# Reading a minibinder interface on KdsC

A lysine near the end of a helix offers a binder both a positive charge and a long hydrocarbon stem. It belongs to the target, 3-deoxy-D-manno-octulosonate 8-phosphate phosphatase KdsC from Ignavibacteriota, here paired with a 72-residue minibinder. All structures and effects below are computed, not measured: each outcome rests on how a structure prediction model rates the interface.

Target sequence: MVIDKVLRDKNIRFKEKAEKIKVILTDVDGVLTDTGIYYGPQGEALKRYSVRDGMGIERLRRNFGIETIIITGENSAAVKSRAQKLKMQEYYLGVKDKTEALEQIKKKNGFTKEEIAYIGDDSNDYDVIQQCGFTATPADGMSFIKEIVDYVCETKAGYGAFREFAELIMAFKNVT

Starting binder: SPRFKFEDVGDEDDWEGDEFELVVPPGAPEYRPAVVEVIRRLIEENARFGALPVIITTNDDALKALVRRELG

In silico complex, binder last:
């Protein structure tokens, strides 16, 4: 598609990394959601997601067999419901050390570092980002995360940042 | 024109746009009115940015009925 060619031409420096990706790992809060917290008297009332991100997850799976895996420190029923709606077969909630979840994913699925993409935004992503092959953060990710990722999205968290990273990867998968 | 629509867990979404999805987990019945007020604020916020309905994802039929009654 014309859009894919534009993305490839602007981002040719990432060609080798993007082509190798077989799975995408993502945080939830500050990536798939904005930084807003939506509480009621009982605690978390709901989470707000971008439909664009959900469509990105679906397109990755349908067109390339690339699954998306949530890794979050929060043990959230809303995250579980979102993962179920998006038909995720694997996700990790209540994770204290995201590098441990990464090692479980690699062992279970046989992925190499270079086959794993990661998008995150904050301090608890710092270590796991450095152990993945192609990495990104939303436009409003923390500055110290922006310093270590491959790709800083133009789009904010919860407004399609995940979709932007997904489309970038897919653009290089379509070259063949 | 509707400001929201419901989806079940597992529905496929093929649409592109500025739509947002509110995922409401199971909760105690006594808190449904408070959840509806959170939803109201988010629907009103969304109206300032776009014409597309907010998607509300829940399996809680009583919540759906309350949302329809209060916000529909």

At the start, that lysine, Lys85, forms salt bridges with binder Glu7 and Glu21. The binder's second strand and the loop before it pair with the target's backbone at Lys47, Tyr49 and Val51, while its first helix rests against target Tyr38, Pro41, Gln42 and Leu46.

## 1. A34G + I39V

What happens when two side chains in the binder's first helix shrink?

Prediction: A34G + I39V ranks far worse than the start, which is retained. Binder Ala34 sat against target Pro41, and Ile39 grazed target Leu46. The variant cannot be placed reliably, so its contacts are unknown. Glycine may remove packing and loosen the helix, but neither mutation is tested alone.

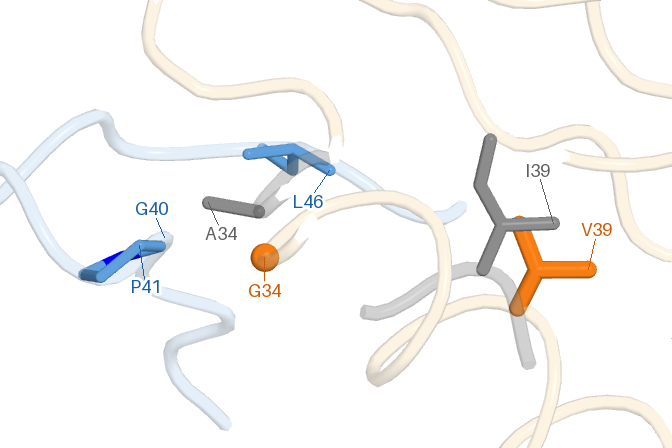
A34G + I39V near target Gly40, Pro41 and Leu46, with old side chains gray, new ones orange and target residues blue. Here and below, any dashes link polar atoms that lie close in one sampled model; a bond that most other predictions lack is treated as absent in the text.

## 2. D14N

How does an amide compare with an acid at binder loop position 14?

Prediction: D14N ranks about level with the start and is set aside. Asp14 had no consistent partner, and Asn14 only brushes target Val51, while binder Asp13 gains packing against target Lys85. The charge at position 14 seems to matter little.

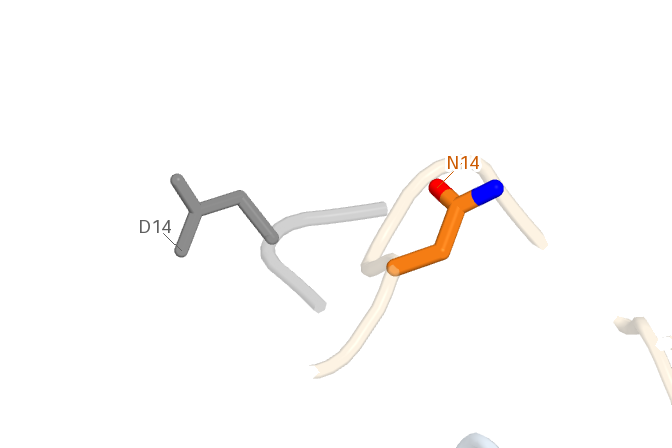
D14N, with the old binder overlaid on the new pose and no target residue near enough to draw.

## 3. V9T

What does a hydroxyl in place of a methyl do at binder loop position 9?

Prediction: V9T leaves the ranking essentially unchanged and is not kept. Val9 lightly touched target Ser81 and Gln84, whereas Thr9 holds no lasting contact. Elsewhere, binder Trp15 settles against target Lys85. There was probably little packing for this valine to lose.

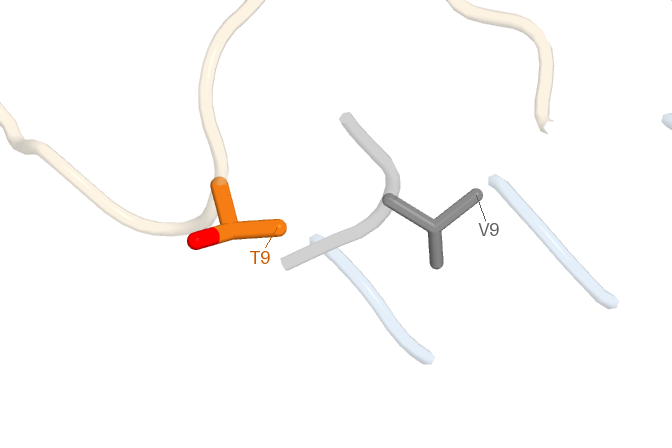
V9T, with the old binder superimposed on the new pose and no target residue within drawing range.

## 4. E12M

How does methionine fare in place of binder Glu12?

Prediction: E12M neither stabilizes nor destabilizes the modelled complex appreciably, so the start stands. This loop glutamate had no regular target contact. Methionine lies against target Lys87, presumably along its hydrocarbon stem, without evident benefit.

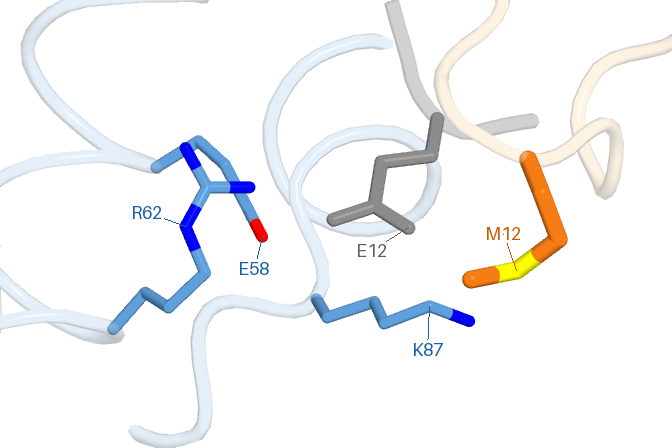
E12M beside target Glu58, Arg62 and Lys87.

## 5. E12D

What if the same position keeps its charge on a shorter side chain?

Prediction: E12D ranks alongside the start and is not adopted. Asp12 forms a salt bridge with target Lys87 that Glu12 lacked. Neither packing nor charge pairing with this lysine shifts the ranking, perhaps because water competes for contacts between loops.

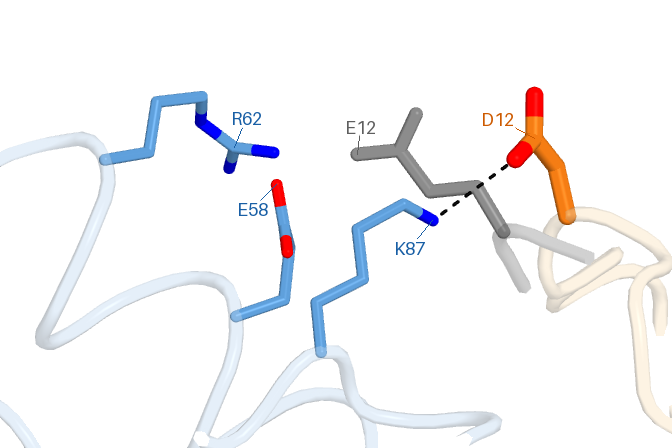
E12D with target Glu58, Arg62 and Lys87.

## 6. E19P

What follows from placing proline just before the binder's second strand?

Prediction: With E19P the rank hardly moves, and the start remains best. Like Glu19, Pro19 packs against target Val51 and shares a backbone hydrogen bond with it. Proline has no amide hydrogen, but its carbonyl can still accept a bond. Binder Glu7 loses its salt bridge to target Lys85 at no apparent net cost.

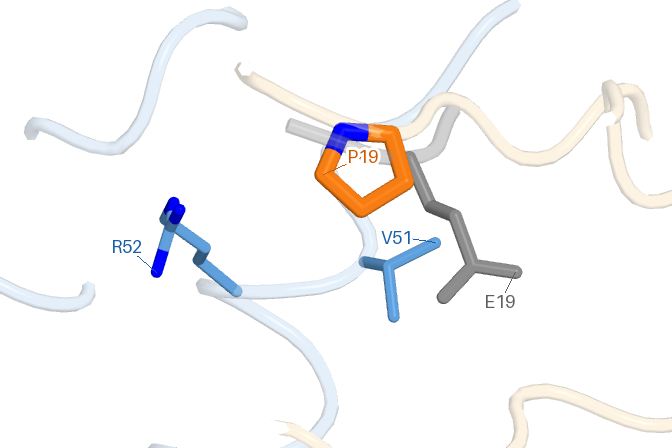
E19P next to target Val51 and Arg52.

## 7. G10D

Does it matter if a glycine in the binder's loop becomes aspartate?

Prediction: G10D makes no real difference to the ranking and is left out. Gly10 skimmed target Lys85, but Asp10 finds no steady partner. Placing an acid near a lysine does not guarantee a salt bridge.

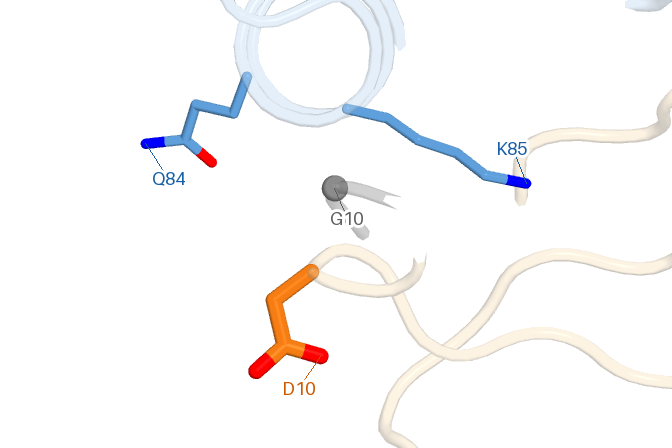
G10D near target Gln84 and Lys85.

## 8. D18K

What does reversing the charge at binder loop position 18 do?

Prediction: D18K is predicted to stabilize the complex greatly and becomes the best design so far. Asp18 formed a salt bridge with target Arg52, whereas Lys18 merely grazes target Val51. Binder Asp13 also comes close to the like-charged target Glu58. These contacts do not explain the gain; the loop may be settling differently as a whole.

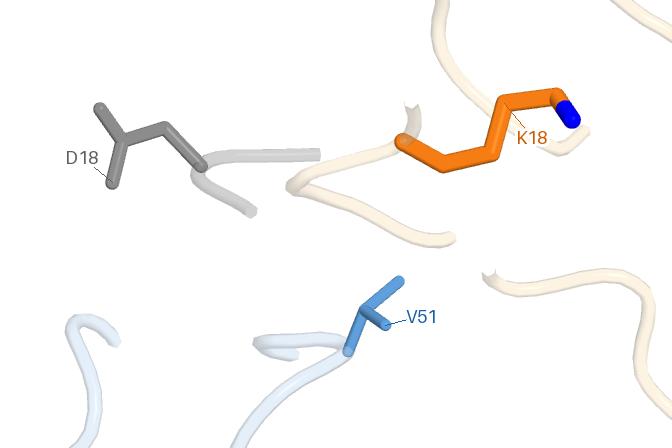
D18K near target Val51, with the old binder overlaid on the new pose.

## 9. V24I

How does the binder's second strand respond to one extra carbon?

Prediction: V24I ranks far worse than the D18K design and is dropped. Both valine and isoleucine rest on target Leu46, but binder Val38 loses its packing against target Tyr38. One possible reading is that the larger side chain crowds a snug space and displaces the binder's helix.

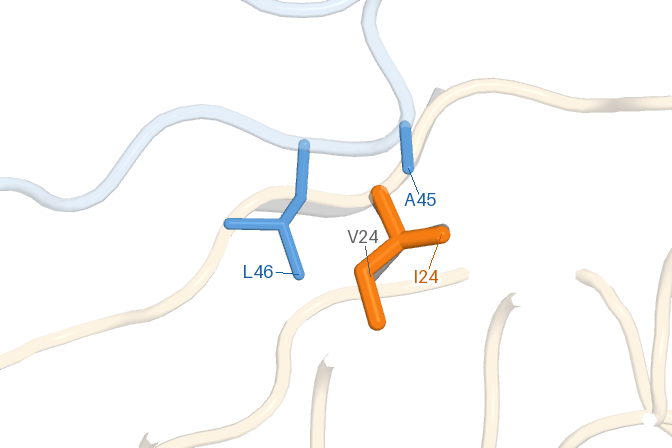
V24I beside target Ala45 and Leu46.

## 10. E19K

What happens when binder Glu19, next to Lys18, also becomes lysine?

Prediction: E19K is predicted to destabilize the complex, so Glu19 stays. The backbone hydrogen bond to target Val51 survives, but binder Trp15 parts from target Glu58, and binder Val38 from target Tyr38. Since uncharged proline was tolerated here in the starting design, added positive charge near target Arg52 is a likelier cause than loss of the acid.

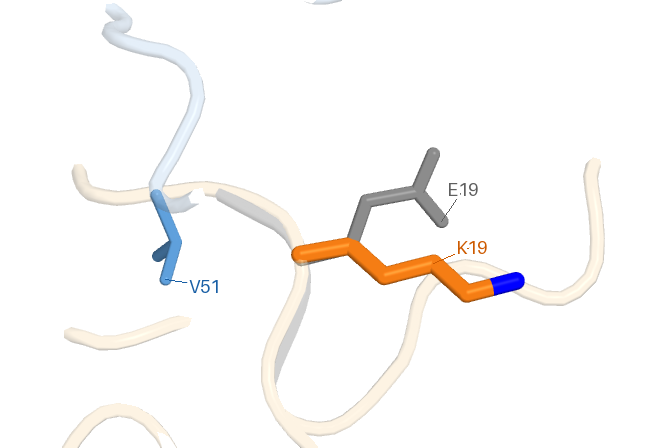
E19K with target Val51.

## 11. V23S

How does serine compare with valine at position 23 of the binder's second strand?

Prediction: V23S ranks worse than the best design so far and is discarded. Val23 nestled among target Tyr49, Ala78 and Arg82. Ser23 keeps the backbone bond to target Lys47, still meets Tyr49 and Ala78, and adds a hydrogen bond to the Ala78 backbone, but loses Arg82. Binder Val9 gains packing on target Gln84 and Lys85. The new contacts apparently cannot replace valine's nonpolar bulk.

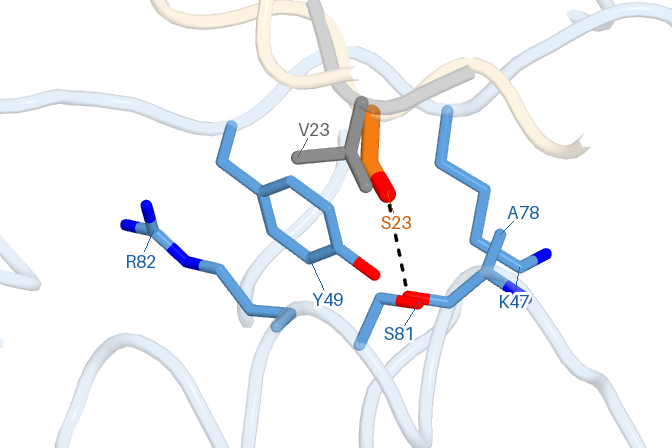
V23S among target Lys47, Tyr49, Ala78, Ser81 and Arg82.

## 12. N46L + F49Q

What comes of making one position in the binder's first helix nonpolar and another polar?

Prediction: N46L + F49Q ranks far better, and both mutations join D18K. Neither original residue touched the target consistently. Now binder Leu46 brushes target Arg48, and binder Gln49 brushes target Tyr159. Binder Val9 gains packing on target Lys85, while binder Val38 leaves target Tyr38. Such modest changes hardly explain the effect. Leucine favors helices more than asparagine does, which may help, but neither mutation can be credited alone.

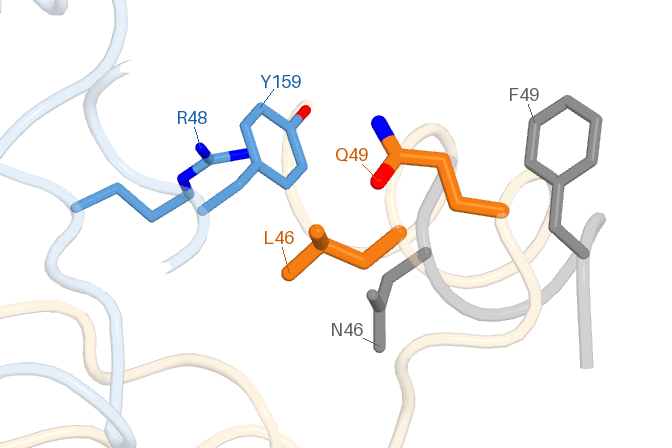
N46L + F49Q near target Arg48 and Tyr159.

## 13. D13P

What is the effect of proline at binder loop position 13?

Prediction: D13P is predicted to stabilize the complex and is carried forward. Asp13 formed a salt bridge with target Lys85 but also lay near the negative target Glu58. Pro13 simply packs against Lys85. Relief of that repulsion, perhaps with a stiffer loop, may outweigh the lost bridge.

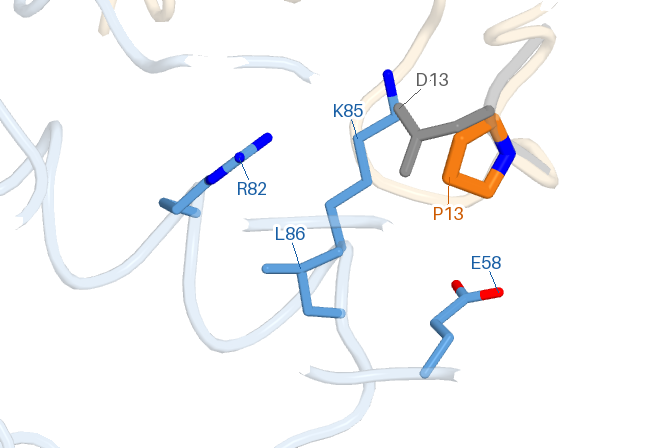
D13P with target Glu58, Arg82, Lys85 and Leu86.

## 14. D11S + P25V

What if two separate binder loops change together?

Prediction: D11S + P25V roughly ties with the best design so far, and neither mutation is kept. Ser11, like Asp11, only skims target Lys85. Pro25 lay against target Ala77 and Ala78; Val25 meets target Glu44, Ala45 and Ala78, adding a backbone hydrogen bond to Ala45. Binder Val38 regains target Tyr38, but binder Val9, Val23 and Val24 lose packing on target Lys85, Ser81 and Leu46, respectively. Gains and losses may cancel.

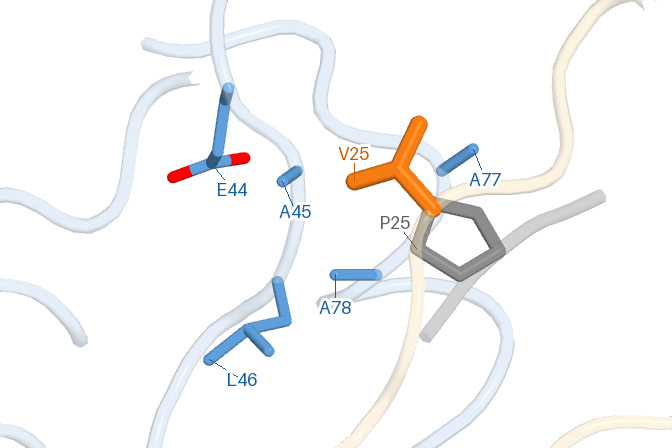
P25V among target Glu44, Ala45, Leu46, Ala77 and Ala78.

## 15. W15D

How does the design fare with aspartate in place of the binder's loop tryptophan?

Prediction: A worse rank follows W15D, so Trp15 is retained. Its rings spread across target Val51, Gly54, Met55, Glu58 and Leu86, whereas Asp15 reaches only Val51 and Met55. Packing on target Lys85 passes from binder Pro13 to Glu21, and binder Val38 regains target Tyr38. A small charged group probably covers this largely nonpolar patch poorly.

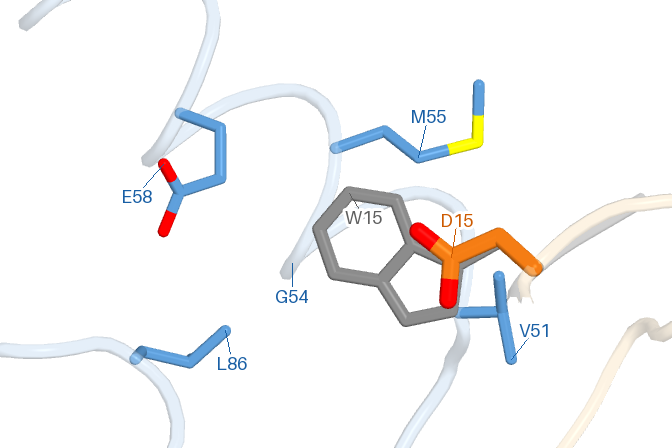
W15D against target Val51, Gly54, Met55, Glu58 and Leu86.

## 16. L42I

Does side-chain branching matter at position 42 of the binder's first helix?

Prediction: L42I leaves the modelled stability about the same and is not taken up. Both isomers pack against target Tyr38 and Leu46, and binder Val38 regains contact with that tyrosine. This spot seems to accept either shape.

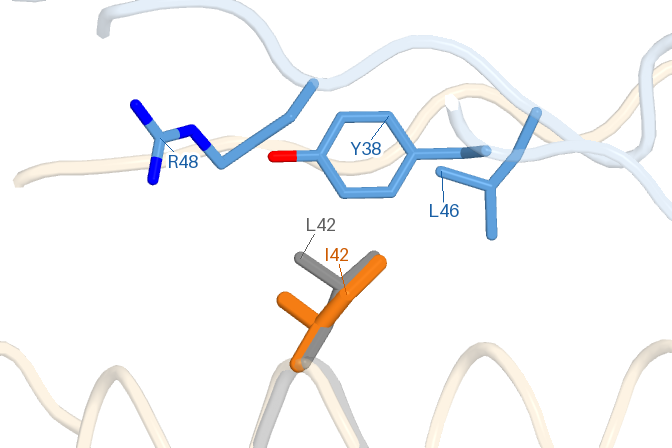
L42I beside target Tyr38, Leu46 and Arg48.

## The best design overall

The best design carries D13P + D18K + N46L + F49Q. It ranks far better than the start, and its interface is predicted with confidence.

Final binder: SPRFKFEDVGDEPDWEGKEFELVVPPGAPEYRPAVVEVIRRLIEELARQGALPVIITTNDDALKALVRRELG

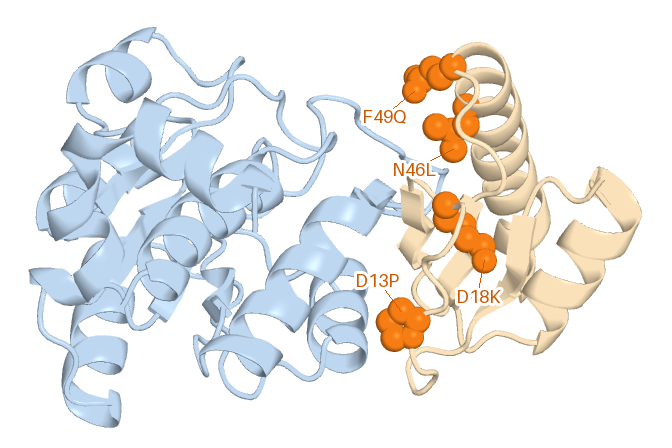
The final complex, with the target pale blue, the binder pale orange and side chains that differ from the start as orange spheres.

## What this target wants from a binder

The predictions favor a paired strand with well-fitted nonpolar side chains. Binder Glu19, Glu21 and Val23 hydrogen-bond through their backbones to target Val51, Tyr49 and Lys47, while binder Phe20 covers target Arg48, Ser50 and Tyr159. Binder Leu22, Val24, Val38 and Leu42 gather around target Leu46. In the binder, valine is preferred to serine at 23 and strongly preferred to isoleucine at 24, whereas 42 takes leucine or isoleucine.

Against the target's helices, the favored design places a large aromatic residue, Trp15, on the patch around target Met55. It surrounds target Lys85 with acids (Glu7, Glu21), nonpolar residues (Val9, Pro13) and a hydrogen bond from Thr57. The predictions also favor binder Lys18 and the Leu46 and Gln49 pair, though these scarcely contact the target.

They argue against lysine at binder position 19, aspartate at 13 or 15 near target Glu58, and shrinking binder Ala34 and Ile39 together. An added salt bridge or hydrogen bond does not by itself promise tighter predicted binding, so each mutation is best judged across the whole interface.